Target, the ParE toxin of a Flavobacterium type II toxin-antitoxin system (parDE): MGRLKVIWTNKSKEQLKIIHNHYKVVSPQGAKNIKDAILKAGRELVFTEQYQQDEIELECRRIIVSHYKLIYTVEEDTIWILRIFDCRKDPKSQVTEK

Starting antibody Fv: VH: EVKLEESGGGLVQAGGSMKLSCVASGFTFRYTVMNWVRQSPEKGLEWVAEIESYRIYNATHYAESVKGRFSISRDDSRSTVYLQMNNLRAEDTGIYYCTRVSFRIPGAMAYWGQGTSVTVSS VL: DIVLTQSPASLAVSPGQRATISCRPSESDDYDDLIDQNWFQQKPGQPPKLLIYAASKLASGVPARFTGSGSGTDFSLNIHPMEEDDIAMYFCQQNHAGSTTFGGGTKLEIK

This is the structural model for those sequences.
């Protein structure tokens, strides 16, 4: 039973840190909770079709965690978590935000 | 086997420009993360720039010391990554390595070229 | 930005003994599951070679006498037993948000 290896891109790691640091100012426990939930979603991601196709980037799939979505894809037995997007933002910003 | 071959280095006067190239083979280039890392006796190893794959819209990141002066780019059809260096300074002198992050070792620069030498004279 | 403080800058170790190199990032990191700290070996006239990734995992073809450990702001590379082939510069490296940094290096020599 082979689990696919999961890679977090530098962009996705950067976005997680931004989210966590934002919450730390408002609620240290909330910050820990959201960080742990996002990391747990990545650890539990083992198969390509485990979650739904993304509504905006149709070649990708996404995991919903709170009001965020983790955008992922698979290449050569490896799952890449590409980006974390705040679902409360304008959907256009998902593909234009750097 | 994975091979990375840098070129384009040499001697240049301060304020000048230079473009480095790195030709890659032995892997599927368009899905890879590529970096430039430089080395000098004074500063040791110093990361310079990163360019991500097409799936992250060729996102780029730069060391603070080169922002606004250097530009990393890629041509996936030629399996080549470039570093355009403008307004060069003496502290940019060093050996410039092209590196590739491994598919199997996340976040690790597992493959390095032999480097190309850049000397910036005052 | 992030600074990796590597110590010592130079180390001489007798063959068969233990060499220990420290790497201390300037910021603490709450991201234990995303350990993105690596070690490189560089011999004269060669590019760096990956030894350890994800703080503690051996790269392909690297002997088991190399051991990486640590988390947060305290990482170490241990070489035991020390061999003449291990004479080299050693660098730690870490990825952070928007940046990638290397430590200043440690020159390892035979005593």
């Amino acid at each position: 039973m082979g689990r696919l290896k999961v890679i977090w891109t530098n962009k996705s790691k950067e976005q997680l840190k931004i989210i966590h640091n934002h919450y730390k100012v408002v609620s240290p426990q909330g910050a820990k909770n959201i960080k742990d939930a996002i990391l747990k979603a990545g650890r539990e991601l083992v198969f390509t079709e485990q979650y739904q196709q993304d509504e905006i980037e149709l070649e990708c799939r996404r995991i919903i965690v709170s009001h965020y979505k983790l955008i992922y894809t698979v290449e050569e037995d490896t799952i890449w978590i590409l980006r974390i997007f705040d679902c409360r933002k304008d959907p256009k910003s998902q593909v234009t935000e750097k | 086997e994975v091979k990375l071959e840098e070129s384009g280095g040499g001697l240049v006067q301060a304020g000048g420009s230079m473009k480095l190239s790195c030709v890659a083979s032995g892997f599927t280039f368009r899905y890879t993360v590529m970096n430039w890392v430089r080395q000098s006796p004074e500063k040791g190893l110093e990361w310079v720039a990163e360019i991500e794959s097409y799936r992250i819209y060729n996102a780029t990141h730069y060391a603070e010391s080169v922002k606004g002066r250097f530009s990393i780019s890629r041509d996936d059809s030629r399996s080549t990554v470039y570093l355009q260096m403008n307004n060069l300074r003496a502290e940019d002198t060093g050996i410039y390595y092209c590196t590739r992050v491994s598919f199997r070792i996340p976040g690790a620069m597992a493959y390095w070229g032999q480097g190309t030498s850049v000397t910036v004279s005052s | 930005d992030i600074v990796l403080t590597q110590s010592p800058a130079s180390l001489a170790v007798s063959p068969g003994q233990r060499a220990t190199i420290s790497c201390r990032p300037s910021e603490s990191d709450d991201y234990d599951d995303l350990i993105d700290q690596n070690w490189f070996q560089q011999k004269p006239g060669q590019p760096p070679k990956l030894l350890i990734y994800a703080a503690s995992k051996l790269a392909s073809g690297v002997p088991a006498r190399f051991t990486g450990s640590g988390s947060g702001t305290d990482f170490s590379l241990n070489i035991h037993p020390m061999e003449e082939d291990d004479i080299a510069m050693y660098f730690c490296q870490q990825n952070h948000a928007g940046s990638t940094t290397f430590g200043g290096g440690t020159k390892l020599e035979i005593k």

The site combines a lysine-rich helical surface, including target K13, K17 and K35, with strands bearing target I7, W8, W80 and L82. The light chain mainly faces the helices and the heavy chain the strands. Numbering is sequential along each chain. All structures and binding outcomes here are computed, not measured.

Would I regret ordering light-chain D36Y? Not really; predicted binding is about unchanged. The CDR-L1 aspartate forms a salt bridge with target K13, whereas tyrosine rests against target I7 and K13 and hydrogen-bonds to the W8 backbone. The trade seems even, so the starting design remains the incumbent, the best so far.

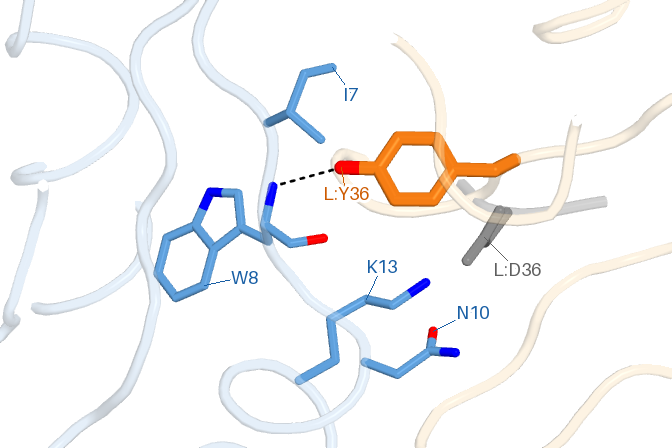
Light-chain D36Y beside target I7, W8, N10 and K13, with the old side chain gray, the new one orange and the target's residues blue. Throughout, dashed lines are the polar contacts of just the one model drawn; the text counts only contacts that most of the models share.

Is there any binding benefit from heavy-chain R104S? The prediction shows neither benefit nor harm. This CDR-H3 arginine makes a backbone hydrogen bond to target K5, which serine only grazes. Neither that bond nor the long side chain appears essential. The incumbent stays.

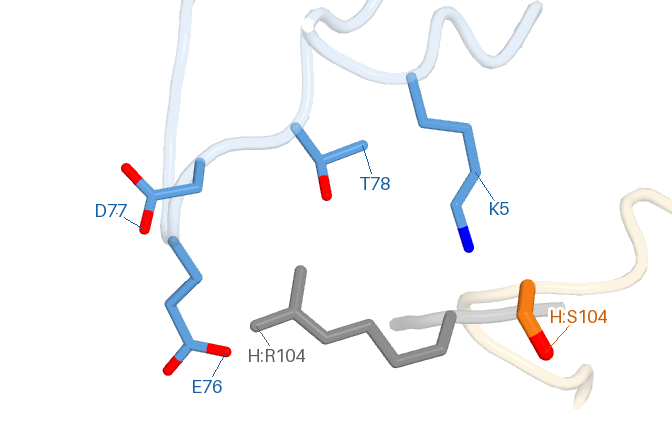
Heavy-chain R104S with target K5, E76, D77 and T78.

Is binding gained or reduced with heavy-chain R55N/light-chain D33G? Reduced, the model predicts, and the variant is dropped. Heavy-chain R55 in CDR-H2 lies against target T73 and L82 and hydrogen-bonds to T73, while light-chain D33 pairs with target R43. Both replacements remove charge and reach, but the variant cannot be placed reliably, and neither can be singled out.

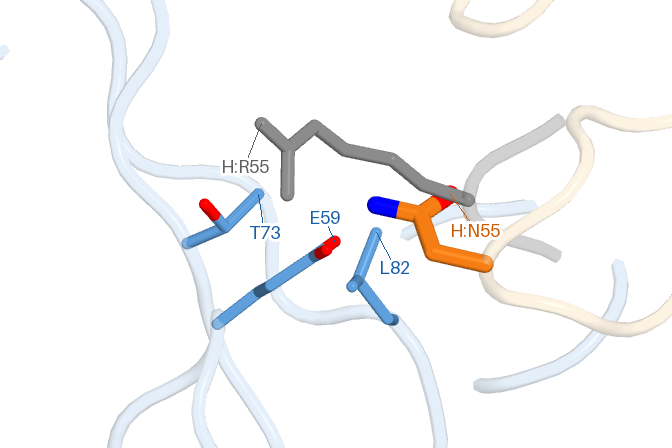
Heavy-chain R55N with target E59, T73 and L82.

Should light-chain D30W be considered a downgrade from the incumbent? No, it is predicted to be a lateral move. Aspartate only brushes target H20 and K35; tryptophan covers both, along with L16 and K17. Neighboring light-chain Y31 shifts from target K35 toward K13, so the rings may be sharing one surface. The incumbent stands.

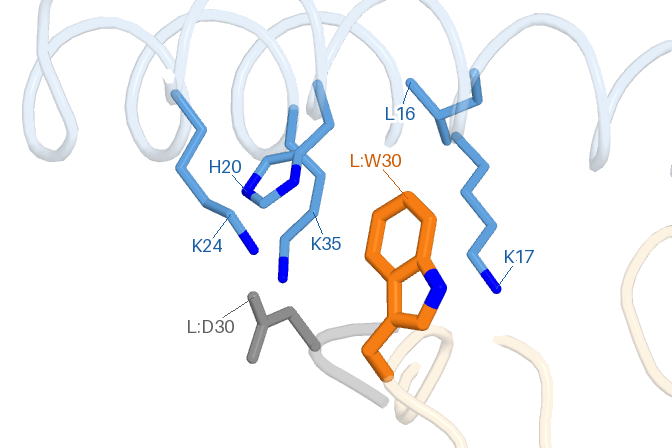
Light-chain D30W with target L16, K17, H20, K24 and K35.

Is heavy-chain R55S an order I'd regret? Probably; predicted binding worsens, and the incumbent is kept. No dependable pose emerges, but serine is presumably too short to cover target T73 and L82. Since the R104S variant loses arginine's hydrogen bond to T73 harmlessly, packing or charge probably matters more here.

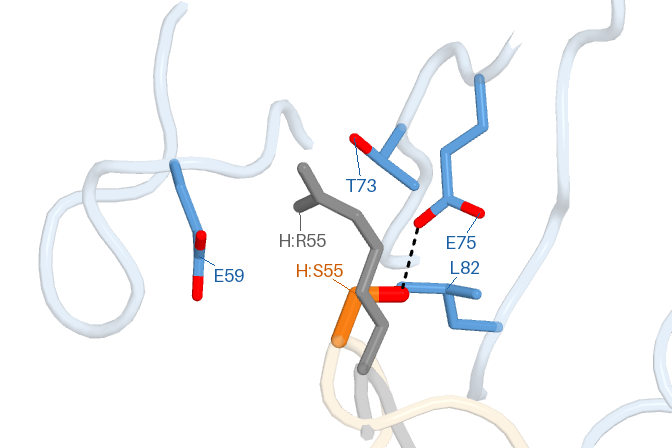
Heavy-chain R55S with target E59, T73, E75 and L82.

Does light-chain D29S bring any binding benefit? Yes, a predicted benefit, making it the new incumbent. Aspartate's salt bridge with target K17 disappears, and serine has no lasting contact. Elsewhere, heavy-chain E52 engages target N10 and the K11 backbone, and the light-chain L34 backbone hydrogen-bonds to target K13. Removing a charge may let this acidic loop settle better, though the local contacts do not explain the gain.

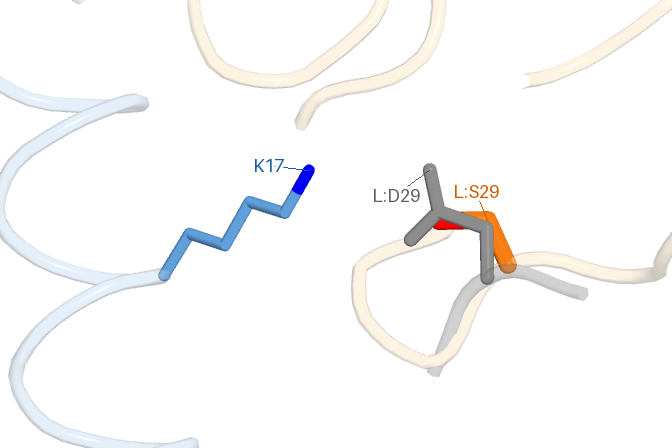
Light-chain D29S with target K17.

Does heavy-chain E52P gain or lose binding? It loses heavily in the prediction and is discarded. The CDR-H2 glutamate sits against target N10 and hydrogen-bonds to the backbone of N10 and K11. Proline cannot supply those bonds and may distort the loop, although the new pose is too uncertain to tell.

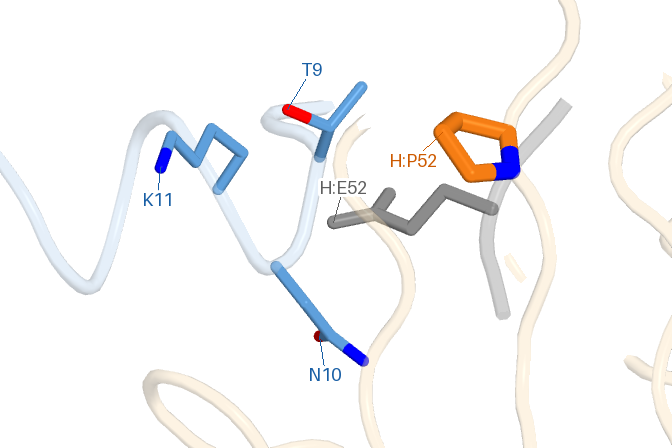
Heavy-chain E52P with target T9, N10 and K11.

Would light-chain G98R count as a downgrade? Yes, a large predicted one, so the incumbent holds. This CDR-L3 glycine lightly touches target N10, K13 and E14. The variant has no trustworthy pose; arginine plausibly crowds a close approach and brings positive charge toward a lysine-rich helix.

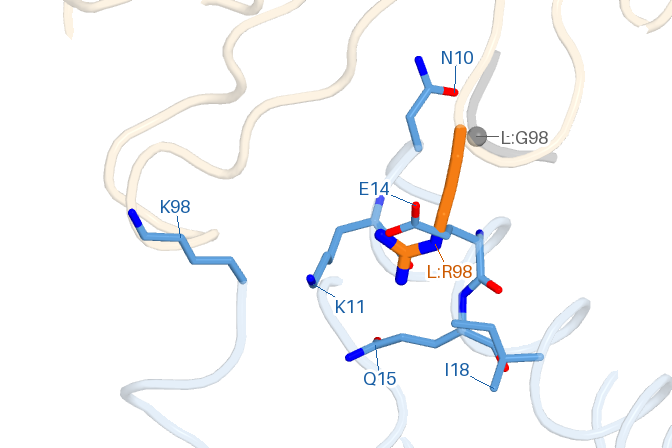
Light-chain G98R, laid onto the earlier design's pose, with target N10, K11, E14, Q15, I18 and K98.

Would I be sorry to have ordered light-chain D33E/A97V? No, modelled binding improves, and both replacements enter the incumbent. The longer glutamate keeps the salt bridge with target R43 and also lies against L39 and R43. In CDR-L3, valine retains alanine's contacts with target K13 and K17 and adds E14. Snugger packing may outweigh the lost salt bridge between light-chain D36 and target K13, but the credit cannot be divided between the replacements.

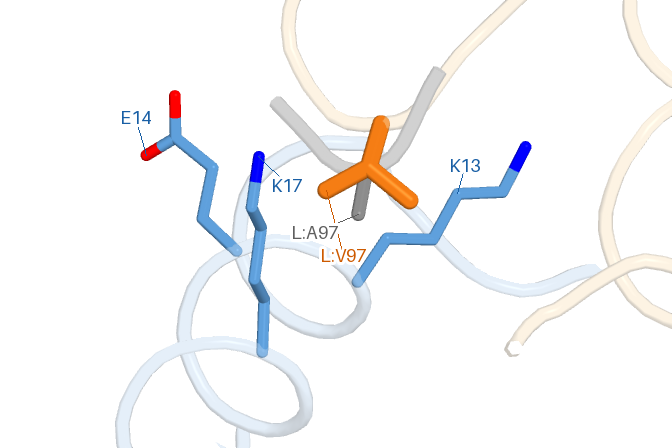
Light-chain A97V with target K13, E14 and K17.

Is any binding benefit expected from heavy-chain T32Y? None; it is a severe predicted liability and is left behind. The CDR-H1 threonine has no steady target contact, while tyrosine touches and hydrogen-bonds to target E76. These added contacts do not explain the loss; perhaps the ring disturbs the surrounding loops.

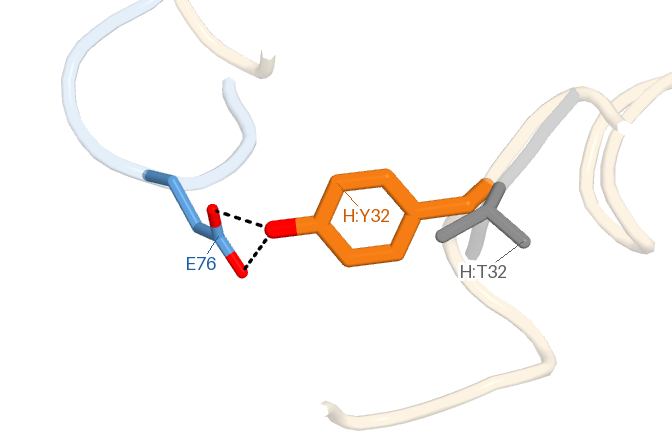
Heavy-chain T32Y with target E76.

Is predicted binding raised or lowered by light-chain Y31W? Neither, and the incumbent stays. Tyrosine lies across target L16, K17, H20 and K35 and hydrogen-bonds to H20. Tryptophan covers the same residues without that bond, while light-chain D30 loses its contacts with target H20 and K24. A larger ring seems tolerated but unrewarded.

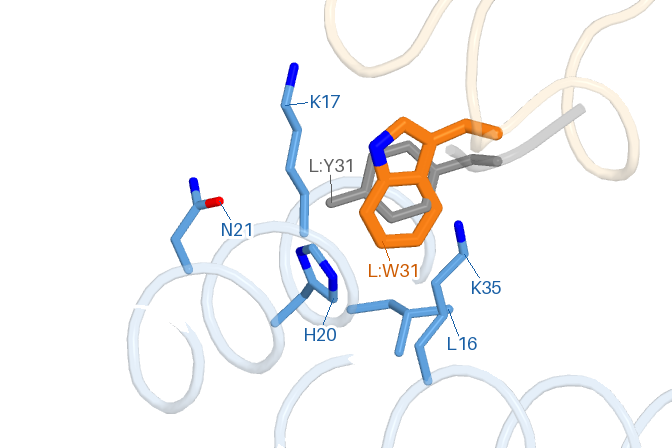
Light-chain Y31W with target L16, K17, H20, N21 and K35.

Should heavy-chain Y31W/light-chain Y31R be considered a step down? Yes, predicted binding is far worse, and both are discarded. The heavy-chain tyrosine rests on target E75, and the light-chain one lies between target K17 and K35. Arginine could be repelled by those lysines, or tryptophan could be too bulky near E75. With two replacements and no reliable pose, the cause stays open.

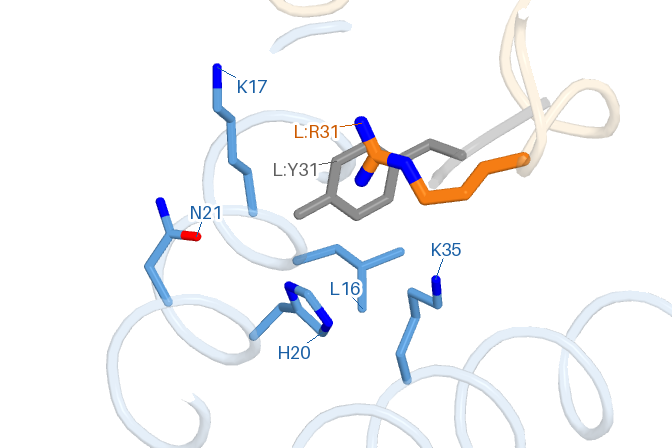
Light-chain Y31R with target L16, K17, H20, N21 and K35.

Would ordering light-chain Y31F be cause for regret? Not really; computed binding holds level, and the incumbent remains. Phenylalanine keeps the packing against target L16, K17, H20 and K35 but lacks the hydroxyl that bonds to H20. The ring apparently does the useful work.

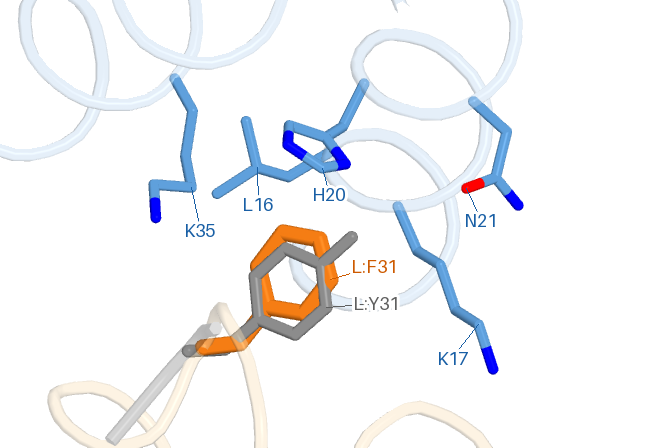
Light-chain Y31F with target L16, K17, H20, N21 and K35.

Is there a binding benefit in heavy-chain I56V? Yes, the model predicts one, and this variant becomes the incumbent. Both side chains nestle against target T9, K11, L82 and R83. The smaller valine may seat CDR-H2 more comfortably. Heavy-chain Y57 also gains contact with target R83, but it does so in neutral variants too, so the contacts leave the gain unexplained.

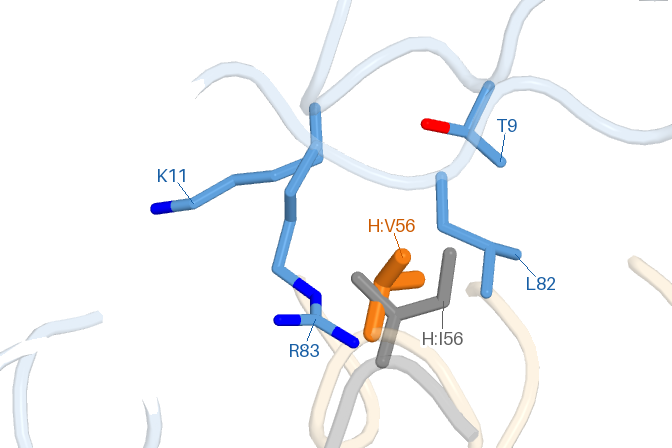
Heavy-chain I56V with target T9, K11, L82 and R83.

Is binding gained or reduced with light-chain L34Q? Reduced, by prediction, so leucine stays. It packs against target W8, K13 and L39, with a backbone hydrogen bond to K13. Glutamine holds no steady contact, and CDR-L1 rearranges, with light-chain Y31 leaving target L16. A polar amide probably suits this largely hydrophobic patch poorly.

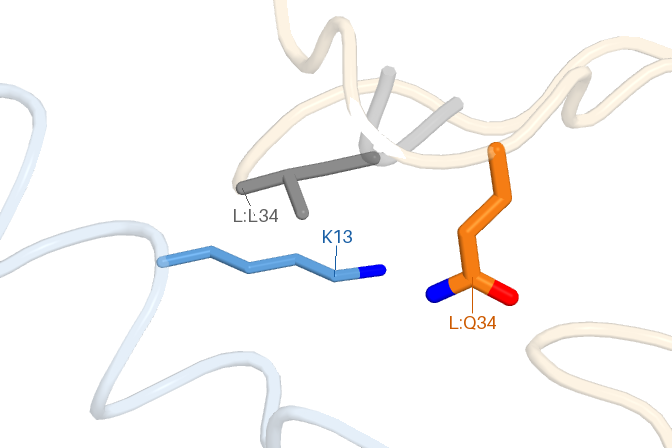
Light-chain L34Q with target K13, the old binder laid onto the new pose.

Is light-chain Y31F a downgrade now that the incumbent carries heavy-chain I56V? No, it is essentially a lateral move in predicted binding, and is not adopted. The ring still covers target L16, K17, H20 and K35. Losing the hydrogen bond to H20, and light-chain D30's salt bridge with target K24, has little apparent net cost.

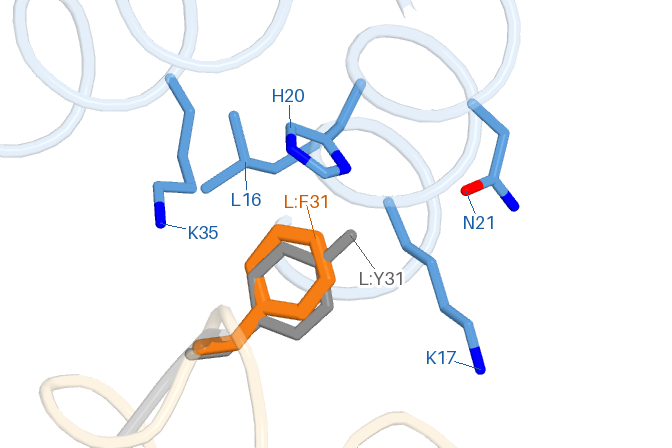
Light-chain Y31F with target L16, K17, H20, N21 and K35.

Would I regret ordering heavy-chain P106S? Not really; predicted binding is about the same, and the incumbent stands. The CDR-H3 proline rests on target K5 and I7, while serine keeps no regular contact. As with R104S, this edge of the interface seems to contribute little.

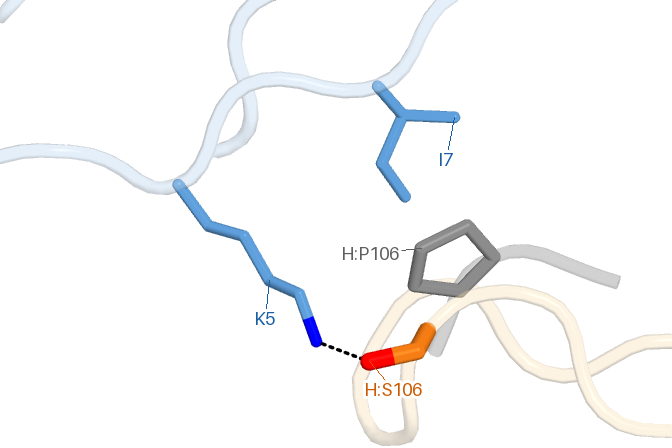
Heavy-chain P106S with target K5 and I7.

The best design overall carries heavy-chain I56V and light-chain D29S/D33E/A97V. Its predicted binding is far better than the start's, with moderate confidence in the modelled interface.

Final design: VH: EVKLEESGGGLVQAGGSMKLSCVASGFTFRYTVMNWVRQSPEKGLEWVAEIESYRVYNATHYAESVKGRFSISRDDSRSTVYLQMNNLRAEDTGIYYCTRVSFRIPGAMAYWGQGTSVTVSS VL: DIVLTQSPASLAVSPGQRATISCRPSESSDYDELIDQNWFQQKPGQPPKLLIYAASKLASGVPARFTGSGSGTDFSLNIHPMEEDDIAMYFCQQNHVGSTTFGGGTKLEIK

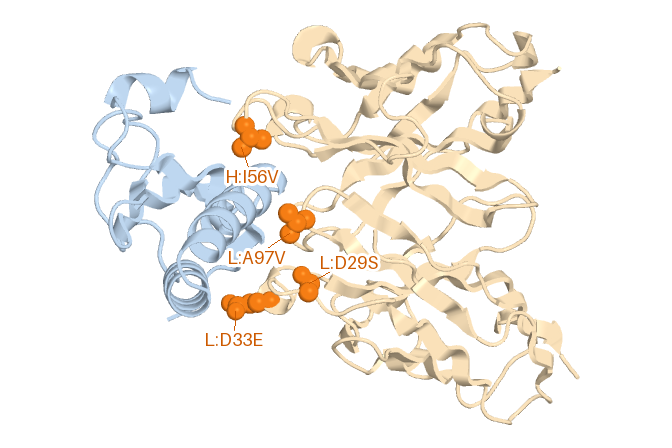
The whole final complex, with the target pale blue, the binder pale orange and the side chains that differ from the start as orange spheres.

On the heavy chain, the predictions favor a CDR-H2 with E52 bonding to the backbone of target N10 and K11, and a compact hydrophobic V56 against target T9, L82 and R83. They also favor the long, positive R55, which finally lies over target T73 and L82 and pairs with E75.

On the light chain, they favor hydrophobic L34 against target W8 and L39, and a small, neutral serine at 29. Any of the aromatics tried at 31 serves to cover target L16, K17, H20 and K35. Glutamate at 33, facing target R43, and valine at 97, against the target helix, are favored as a pair.

They argue against serine at heavy-chain 55, proline at heavy-chain 52, tyrosine at heavy-chain 32, glutamine at light-chain 34 and arginine in place of light-chain G98. Larger rings in CDR-L1 bring no predicted gain, and heavy-chain 104 and 106 each tolerate serine. Overall, modest adjustments of size and charge fare better in these models than large additions of bulk.